# Design review of an antibody Fv against ribosomal protein uS11

The target is uS11, a protein of the small ribosomal subunit, from Candidatus Hepatoplasma crinochetorum.

Target sequence: MAQAKKVTKRKKVKKNIPSAIANIHSTFNNTIITITDAKGDTICWSSAGAIGFKGAKKSTPYAAQLVAQAVTKSAIDNGVKTISIRIKGVGPGKDSALRQFQASNIEVSDIKNVTPIPHNGVKKPKKFRRR

The binder is an antibody Fv, with residues numbered sequentially along each chain and not by an antibody scheme.

Starting design: VH: QVQLVQSGAEVKKPGSSVKVSCKASGYNFNFKATHWVRQAPGQGLEWIGYIVPIVSHTEYNQKFKDKATITADESTNTAYMELSSLRSEDTAVYYCARQEEAFDYWGQGTLVTVSS VL: DIQMTQSPSTLSASVGDRVTITCSASSSISEYHWYQQKPGKAPKLLIYTVSNLESGVPARFSGSGSGTEFTLTISSLQPDDFATYYCHQDDDEPWTFGQGTKVEVK

This is the structural model for those sequences.
Amino acid sequence: MAQAKKVTKRKKVKKNIPSAIANIHSTFNNTIITITDAKGDTICWSSAGAIGFKGAKKSTPYAAQLVAQAVTKSAIDNGVKTISIRIKGVGPGKDSALRQFQASNIEVSDIKNVTPIPHNGVKKPKKFRRR
Amino acid sequence: QVQLVQSGAEVKKPGSSVKVSCKASGYNFNFKATHWVRQAPGQGLEWIGYIVPIVSHTEYNQKFKDKATITADESTNTAYMELSSLRSEDTAVYYCARQEEAFDYWGQGTLVTVSS
Amino acid sequence: DIQMTQSPSTLSASVGDRVTITCSASSSISEYHWYQQKPGKAPKLLIYTVSNLESGVPARFSGSGSGTEFTLTISSLQPDDFATYYCHQDDDEPWTFGQGTKVEVK
């Protein structure tokens, strides 16, 4: 039994949720990461906006790295030991978020890219104001 | 209930420094950005910068980058701002604020007076 | 830096008046917020992201606008509404406030 260790080395007491799913949704404008249990109920989540990034900074790889770091710490605090990663989207933050998970103190059991295949010939919308 | 409680008023001499604290309660402080905003007497509001404690991420208004240092202590849910090389122009009320979509909760403010 | 200019700087009004405060940004942005401040008190969030009413704020307050022009409207001024109002943008750093509009008793 460790006494007064730095961050208390939990004696493997898991809160409730030893295995979870990390859903990375990366767009050109934002990165959102949601950690769920096997049933799909949310354990924790964050996004570039929720961390405090605004405007163009929300779409940066660095913002995505921090989002992944934040949800990893929260997942571990909830007793998560292992995650399955599902990646959706084409934004610049997806690889940074994935690398952050793989470098973290959490076990990554598998990785699936669930991004829909874009339609051929889809014309990109022009930038314009919308409601 | 969400609350931000700041340290008390300070009177300082030019050239010295001051550290203002902002203790948060009633929410997950570590996951939220805590901002600092100042208001000189009779003047408007000026954004200084913020910290996100869980990742130790800071951003500063370039105007204050060599003036202010923002830190946080996750274990005490407290944000800090240190102001260095104080001048009379730094006399102001300094607020901390929580960010959601905007600044939805504010501390009561800390008056810092810089005079000889 | 995005400059935020409020108009008017001071407004004299009576209870029951419709009050409109305008905020102009020096370039187009998509996020404006409005705060109320009374003497000796911290600012209080009224409207976030152009038009969303913060919880607990009376329905007589509303926000609108787009691009560079934004407004705060008080449909029927109440005694509690005499205060200074600030617009704020957080779309582009450094985040900036308007200079304030003081609403005072006529």

The site centers on a target loop, Gly52 to Gly55, and its flanking helical segments. It offers nonpolar surface at Ile51, Phe53, Leu66 and Ala70, and positive charge at Lys54, Lys57 and Lys73. At the start, heavy-chain CDR-H1 and CDR-H2 cover the nonpolar part, while acidic residues from both chains meet Lys54 and Lys57.

Every structure and outcome here is computed, and none rests on a binding measurement. Each mutant is built on, and compared with, the working design, meaning the best one so far.

1. Light-chain Asp90 to Thr comes out about level with the working design in the prediction. In CDR-L3, the aspartate lies against target Lys54 and forms a salt bridge with it. Threonine keeps the packing but has no charge to offer. The bridge appears dispensable, perhaps because light-chain Glu31 also pairs with this lysine. The mutation is not kept.

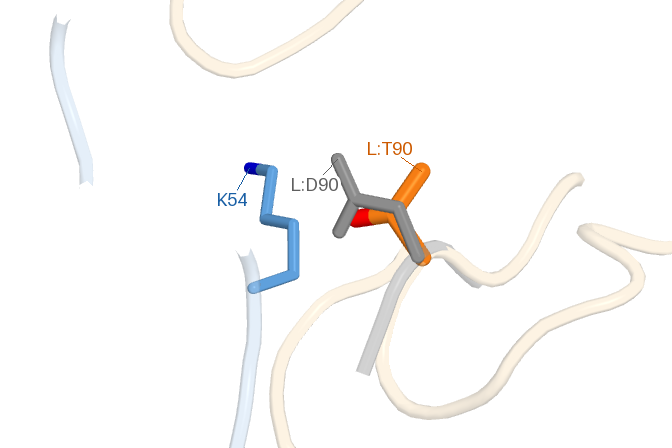
Light-chain Asp90 to Thr beside target Lys54, with the old side chain gray, the new one orange and target residues blue. Throughout, dashed lines are the polar contacts of just the one model drawn; a bond that most other predictions lack is treated as absent in the text.

2. Heavy-chain Val55 to Ile leaves the prediction essentially unchanged. Both side chains reach from CDR-H2 to Leu66, Gln69 and Ala70 on the target helix, a largely nonpolar patch suited to branched hydrocarbon. The extra carbon finds no new partner, and nearby heavy-chain His57 loses contact with target Phe53. Valine stays.

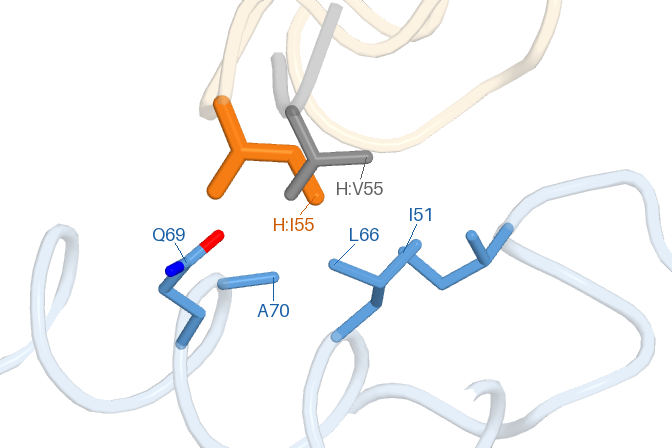
Heavy-chain Val55 to Ile, with target Ile51, Leu66, Gln69 and Ala70.

3. Heavy-chain His57 to Tyr, together with heavy-chain Glu100 to Asp, comes out neither ahead nor behind. Tyrosine keeps the histidine's contacts with target Phe53 and Leu66, and its larger ring also reaches Tyr62. In CDR-H3, Glu100 only grazes target Lys54, and the shorter aspartate has no consistent contact. A gain and a loss may cancel, or both may be negligible. Neither mutation is adopted.

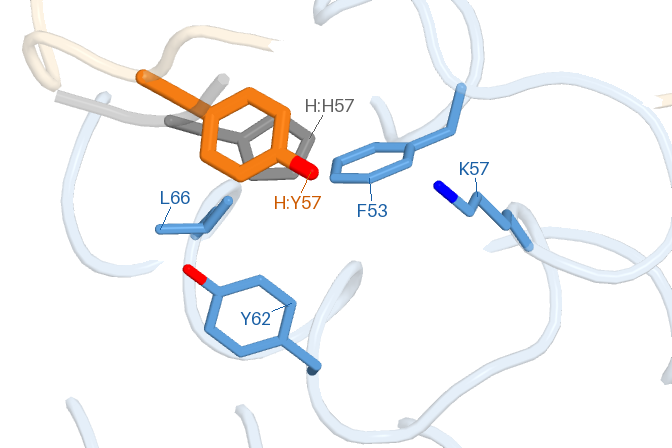
Heavy-chain His57 to Tyr, with target Phe53, Lys57, Tyr62 and Leu66.

4. With heavy-chain Val55 to Ala, the mutant falls far behind in the prediction. The complex no longer has a reliable pose, so the new contacts cannot be read. Alanine lacks the two methyl groups that valine presents to target Leu66, Gln69 and Ala70, which suggests that this patch needs filling. The working design stands.

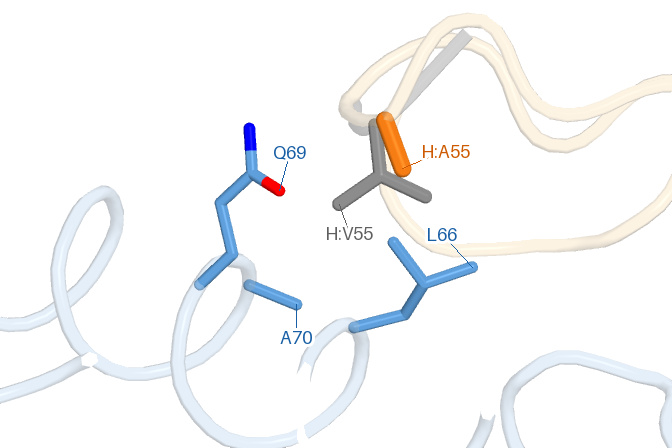
Heavy-chain Val55 to Ala, laid onto the working design's pose, with target Leu66, Gln69 and Ala70.

5. Heavy-chain Tyr50 to Gly and heavy-chain Ile54 to Leu together come out far behind. Tyr50 hydrogen-bonds to the backbone of target Gly52, whereas glycine makes no lasting contact. Leucine preserves what Ile54 does, resting on target Ala70 and Lys73 with a backbone hydrogen bond to the latter. Heavy-chain Phe31 also loses target Ala70. Removing the tyrosine looks the likelier cause, but the two mutations are not tested separately. Both are dropped.

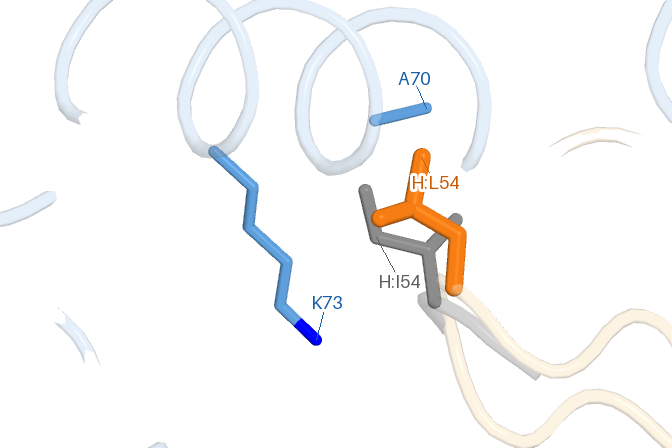
Heavy-chain Ile54 to Leu, with target Ala70 and Lys73.

6. Heavy-chain Val55 to Glu, paired with light-chain Glu31 to Trp, lands far behind in the prediction. No dependable pose emerges. The first mutation would put a charge against the patch around target Leu66 and Ala70. The second replaces a salt-bridge partner of target Lys54 with a bulky, neutral ring in CDR-L1. Either could be responsible, and neither is retained.

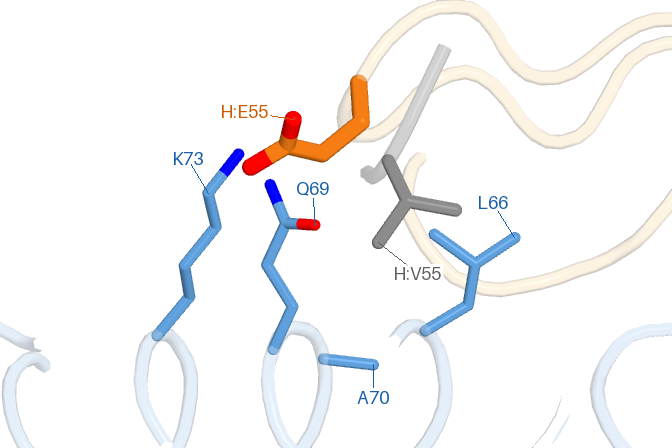
Heavy-chain Val55 to Glu, laid onto the working design's pose, with target Leu66, Gln69, Ala70 and Lys73.

7. Heavy-chain His57 to Tyr, this time with light-chain Asp91 to Trp, ties roughly with the working design. Tyrosine again adds target Tyr62 to its contacts with Phe53 and Leu66. Tryptophan settles against target Gly55, which the aspartate only brushes. Both side chains touch more of the target, yet that brings no predicted benefit, and the contacts do not show why. The pair is set aside.

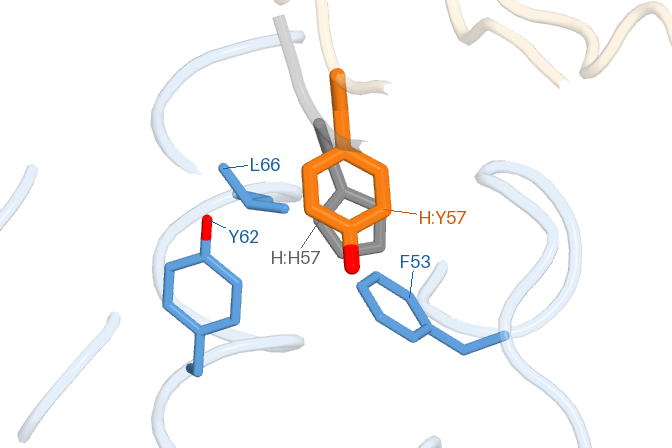
Heavy-chain His57 to Tyr, with target Phe53, Tyr62 and Leu66.

8. For heavy-chain Glu101 to Gln, the prediction is about even. This CDR-H3 residue hydrogen-bonds to target Lys54 through its backbone, and glutamine does the same. A main-chain bond does not need a charged side chain, which probably explains the tolerance. Glutamate remains.

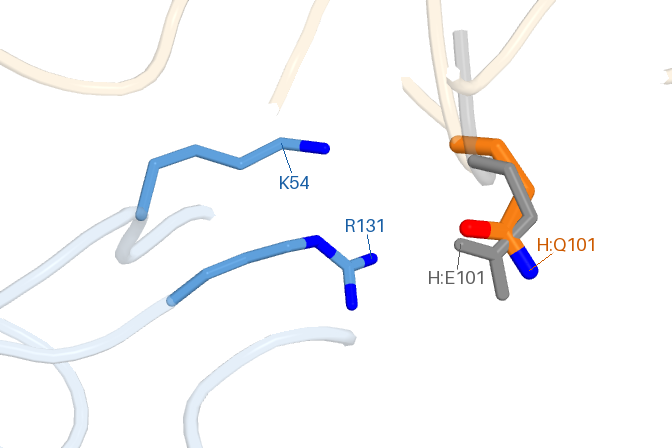
Heavy-chain Glu101 to Gln, with target Lys54 and Arg131.

9. Combining heavy-chain Val55 to Ile with heavy-chain His57 to Tyr puts the mutant ahead in the prediction. Isoleucine covers target Leu66, Gln69 and Ala70 as valine does, while tyrosine spans Phe53, Tyr62 and Leu66. Ile55 alone makes no difference, nor does Tyr57 with its earlier partners. One reading is that the two cooperate around Leu66, with tyrosine holding the Phe53 contact that histidine loses next to Ile55. This mutant becomes the working design.

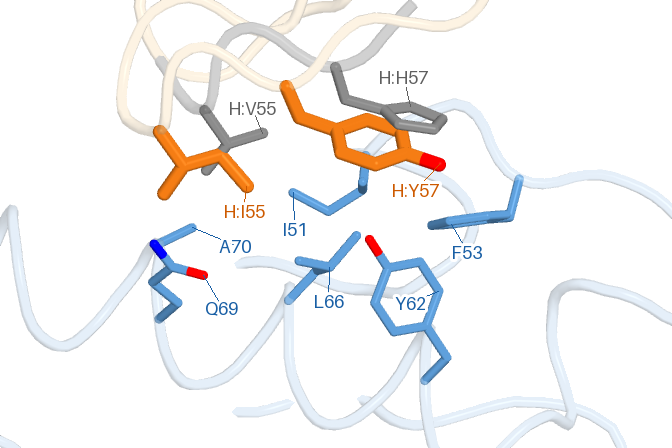
Heavy-chain Val55 to Ile and His57 to Tyr, with target Ile51, Phe53, Tyr62, Leu66, Gln69 and Ala70.

10. Heavy-chain Gln99 to Ile comes out ahead. The CDR-H3 glutamine skims target Gly49, Gly52 and Lys54, while isoleucine sits against Gly52 and Lys54. CDR-H1 gains too: heavy-chain Phe31 reaches target Val71, and heavy-chain Lys32 hydrogen-bonds to the backbone of target Ala50. A main-chain hydrogen bond also joins heavy-chain Ala33 to target Ile51. Light-chain Glu31 gives up its salt bridge with target Lys54. A compact nonpolar side chain seems to let the target loop seat closer to the heavy chain. Ile99 is carried forward.

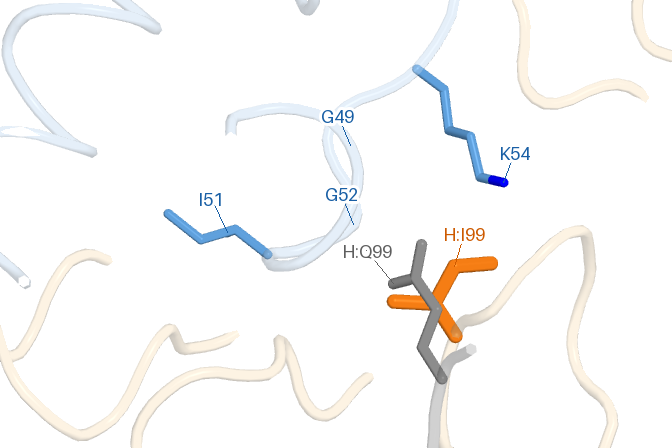
Heavy-chain Gln99 to Ile, with target Gly49, Ile51, Gly52 and Lys54.

11. Heavy-chain Ile99 to His drops far behind in the prediction. Histidine touches target Lys54 but not Gly52, and the pose shifts. The hydrogen bonds from heavy-chain Lys32 and Ala33 disappear, as does a contact between heavy-chain Tyr50 and target Phe53. The salt bridge from light-chain Glu31 to target Lys54 returns but does not make up the loss. A flat, polar ring apparently fits this space poorly, and isoleucine stays.

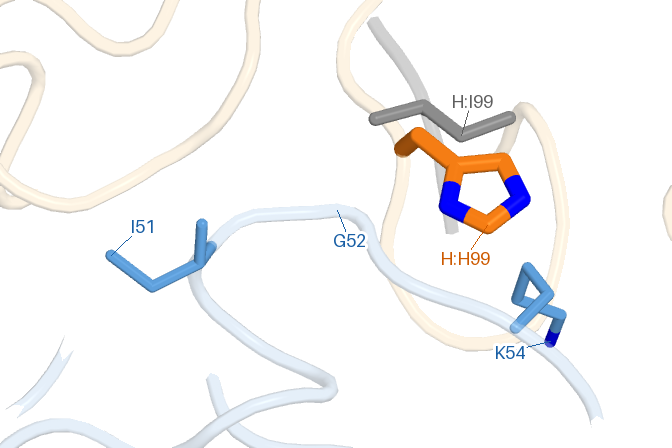
Heavy-chain Ile99 to His, with target Ile51, Gly52 and Lys54.

12. Heavy-chain Ile54 to Tyr also comes out far behind. In the working design, this isoleucine rests on target Ala70, Lys73 and Ser74. With tyrosine, the complex cannot be placed with confidence. The ring may be too large for a position so close to the helix, though that remains unconfirmed without a pose. The mutation is discarded.

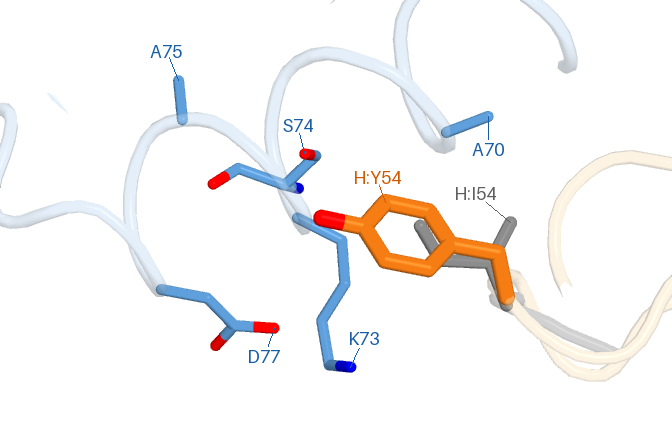
Heavy-chain Ile54 to Tyr, laid onto the working design's pose, with target Ala70, Lys73, Ser74, Ala75 and Asp77.

13. The prediction puts heavy-chain Ile99 to Leu behind. Leucine still contacts target Gly52 and Lys54. As with histidine, however, the hydrogen bonds from heavy-chain Lys32 and Ala33 vanish, and heavy-chain Tyr50 leaves target Phe53. Leucine matches isoleucine in size and nonpolar character, so shape probably matters, with branching next to the backbone suiting this space. The working design keeps Ile99.

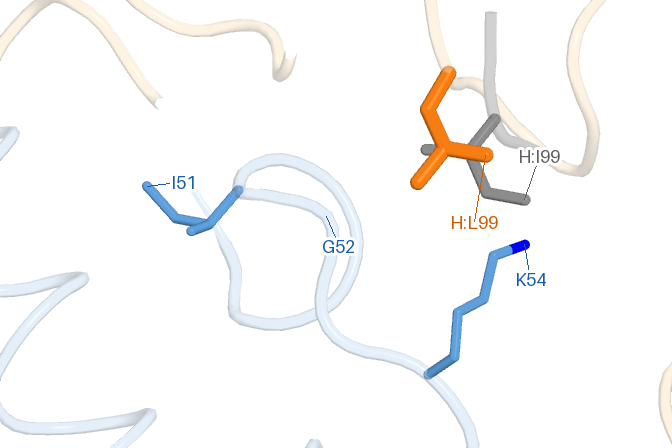
Heavy-chain Ile99 to Leu, with target Ile51, Gly52 and Lys54.

14. Light-chain Asp90 to Thr, now on the updated working design, comes out ahead in the prediction. Here the aspartate lies against target Lys54 without a salt bridge, and threonine keeps that contact. Light-chain Glu31 gains a hydrogen bond to the backbone of target Gly55, and light-chain Asp91 gains a main-chain bond with target Ala56. Heavy-chain Glu101 loses its backbone bond to target Lys54. Unlike in mutant 1, there is no salt bridge to sacrifice, and removing an unpaired charge may let the light chain settle closer. The mutation is kept.

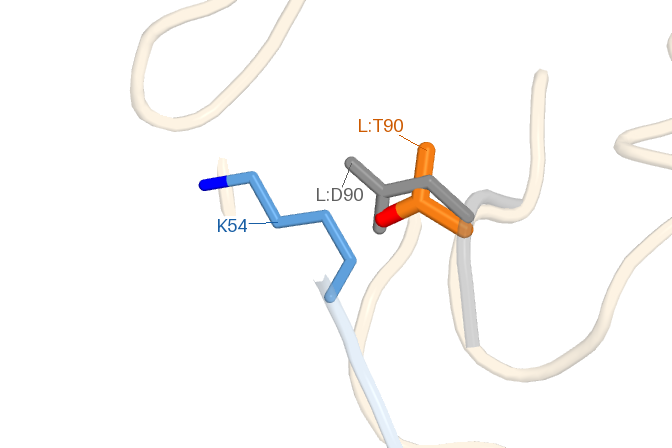
Light-chain Asp90 to Thr, with target Lys54.

Mutant 14 is the best design overall. It carries heavy-chain Ile55, Tyr57 and Ile99 with light-chain Thr90, and it comes out far ahead of the starting design, with a confidently predicted interface.

Final design: VH: QVQLVQSGAEVKKPGSSVKVSCKASGYNFNFKATHWVRQAPGQGLEWIGYIVPIISYTEYNQKFKDKATITADESTNTAYMELSSLRSEDTAVYYCARIEEAFDYWGQGTLVTVSS VL: DIQMTQSPSTLSASVGDRVTITCSASSSISEYHWYQQKPGKAPKLLIYTVSNLESGVPARFSGSGSGTEFTLTISSLQPDDFATYYCHQTDDEPWTFGQGTKVEVK

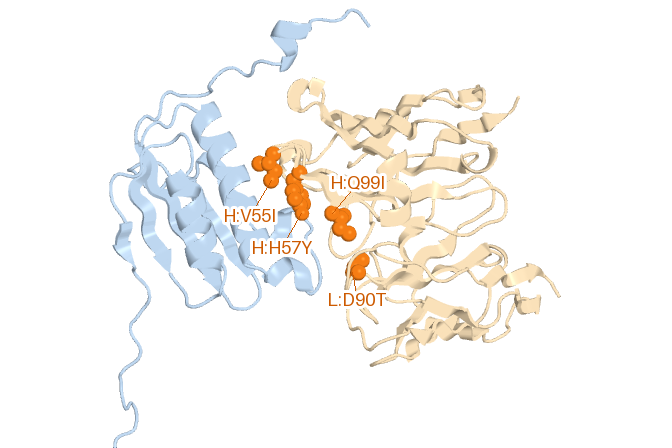
The whole final complex, with the target pale blue, the binder pale orange and side chains that differ from the start as orange spheres.

On the target helix, the predictions favor close nonpolar coverage. That means heavy-chain Phe31 near Ala70, Val71 and Ser74, and branched aliphatic side chains at heavy-chain 54 and 55. Isoleucine at heavy-chain 55 does best together with tyrosine at 57, which spans target Phe53, Tyr62 and Leu66. Heavy-chain Tyr50 and Val52 add further cover on Phe53.

At the target loop, they favor isoleucine at heavy-chain 99 and, in that setting, neutral threonine at light-chain 90. These come with hydrogen bonds to the target backbone at Ala50, Ile51, Gly55 and Ala56. Target Lys54 ends up held by packing, including light-chain Trp95, and by a backbone bond from heavy-chain Glu100. The final salt bridges lie elsewhere, from heavy-chain Glu59 and light-chain Glu93 to target Lys57, and from heavy-chain framework Glu74 to target Lys73.

The predictions disfavor alanine at heavy-chain 55, tyrosine at 54, and histidine or leucine at 99. Glycine at heavy-chain 50, glutamate at heavy-chain 55 and tryptophan at light-chain 31 are also suspect, although each appears only alongside another mutation.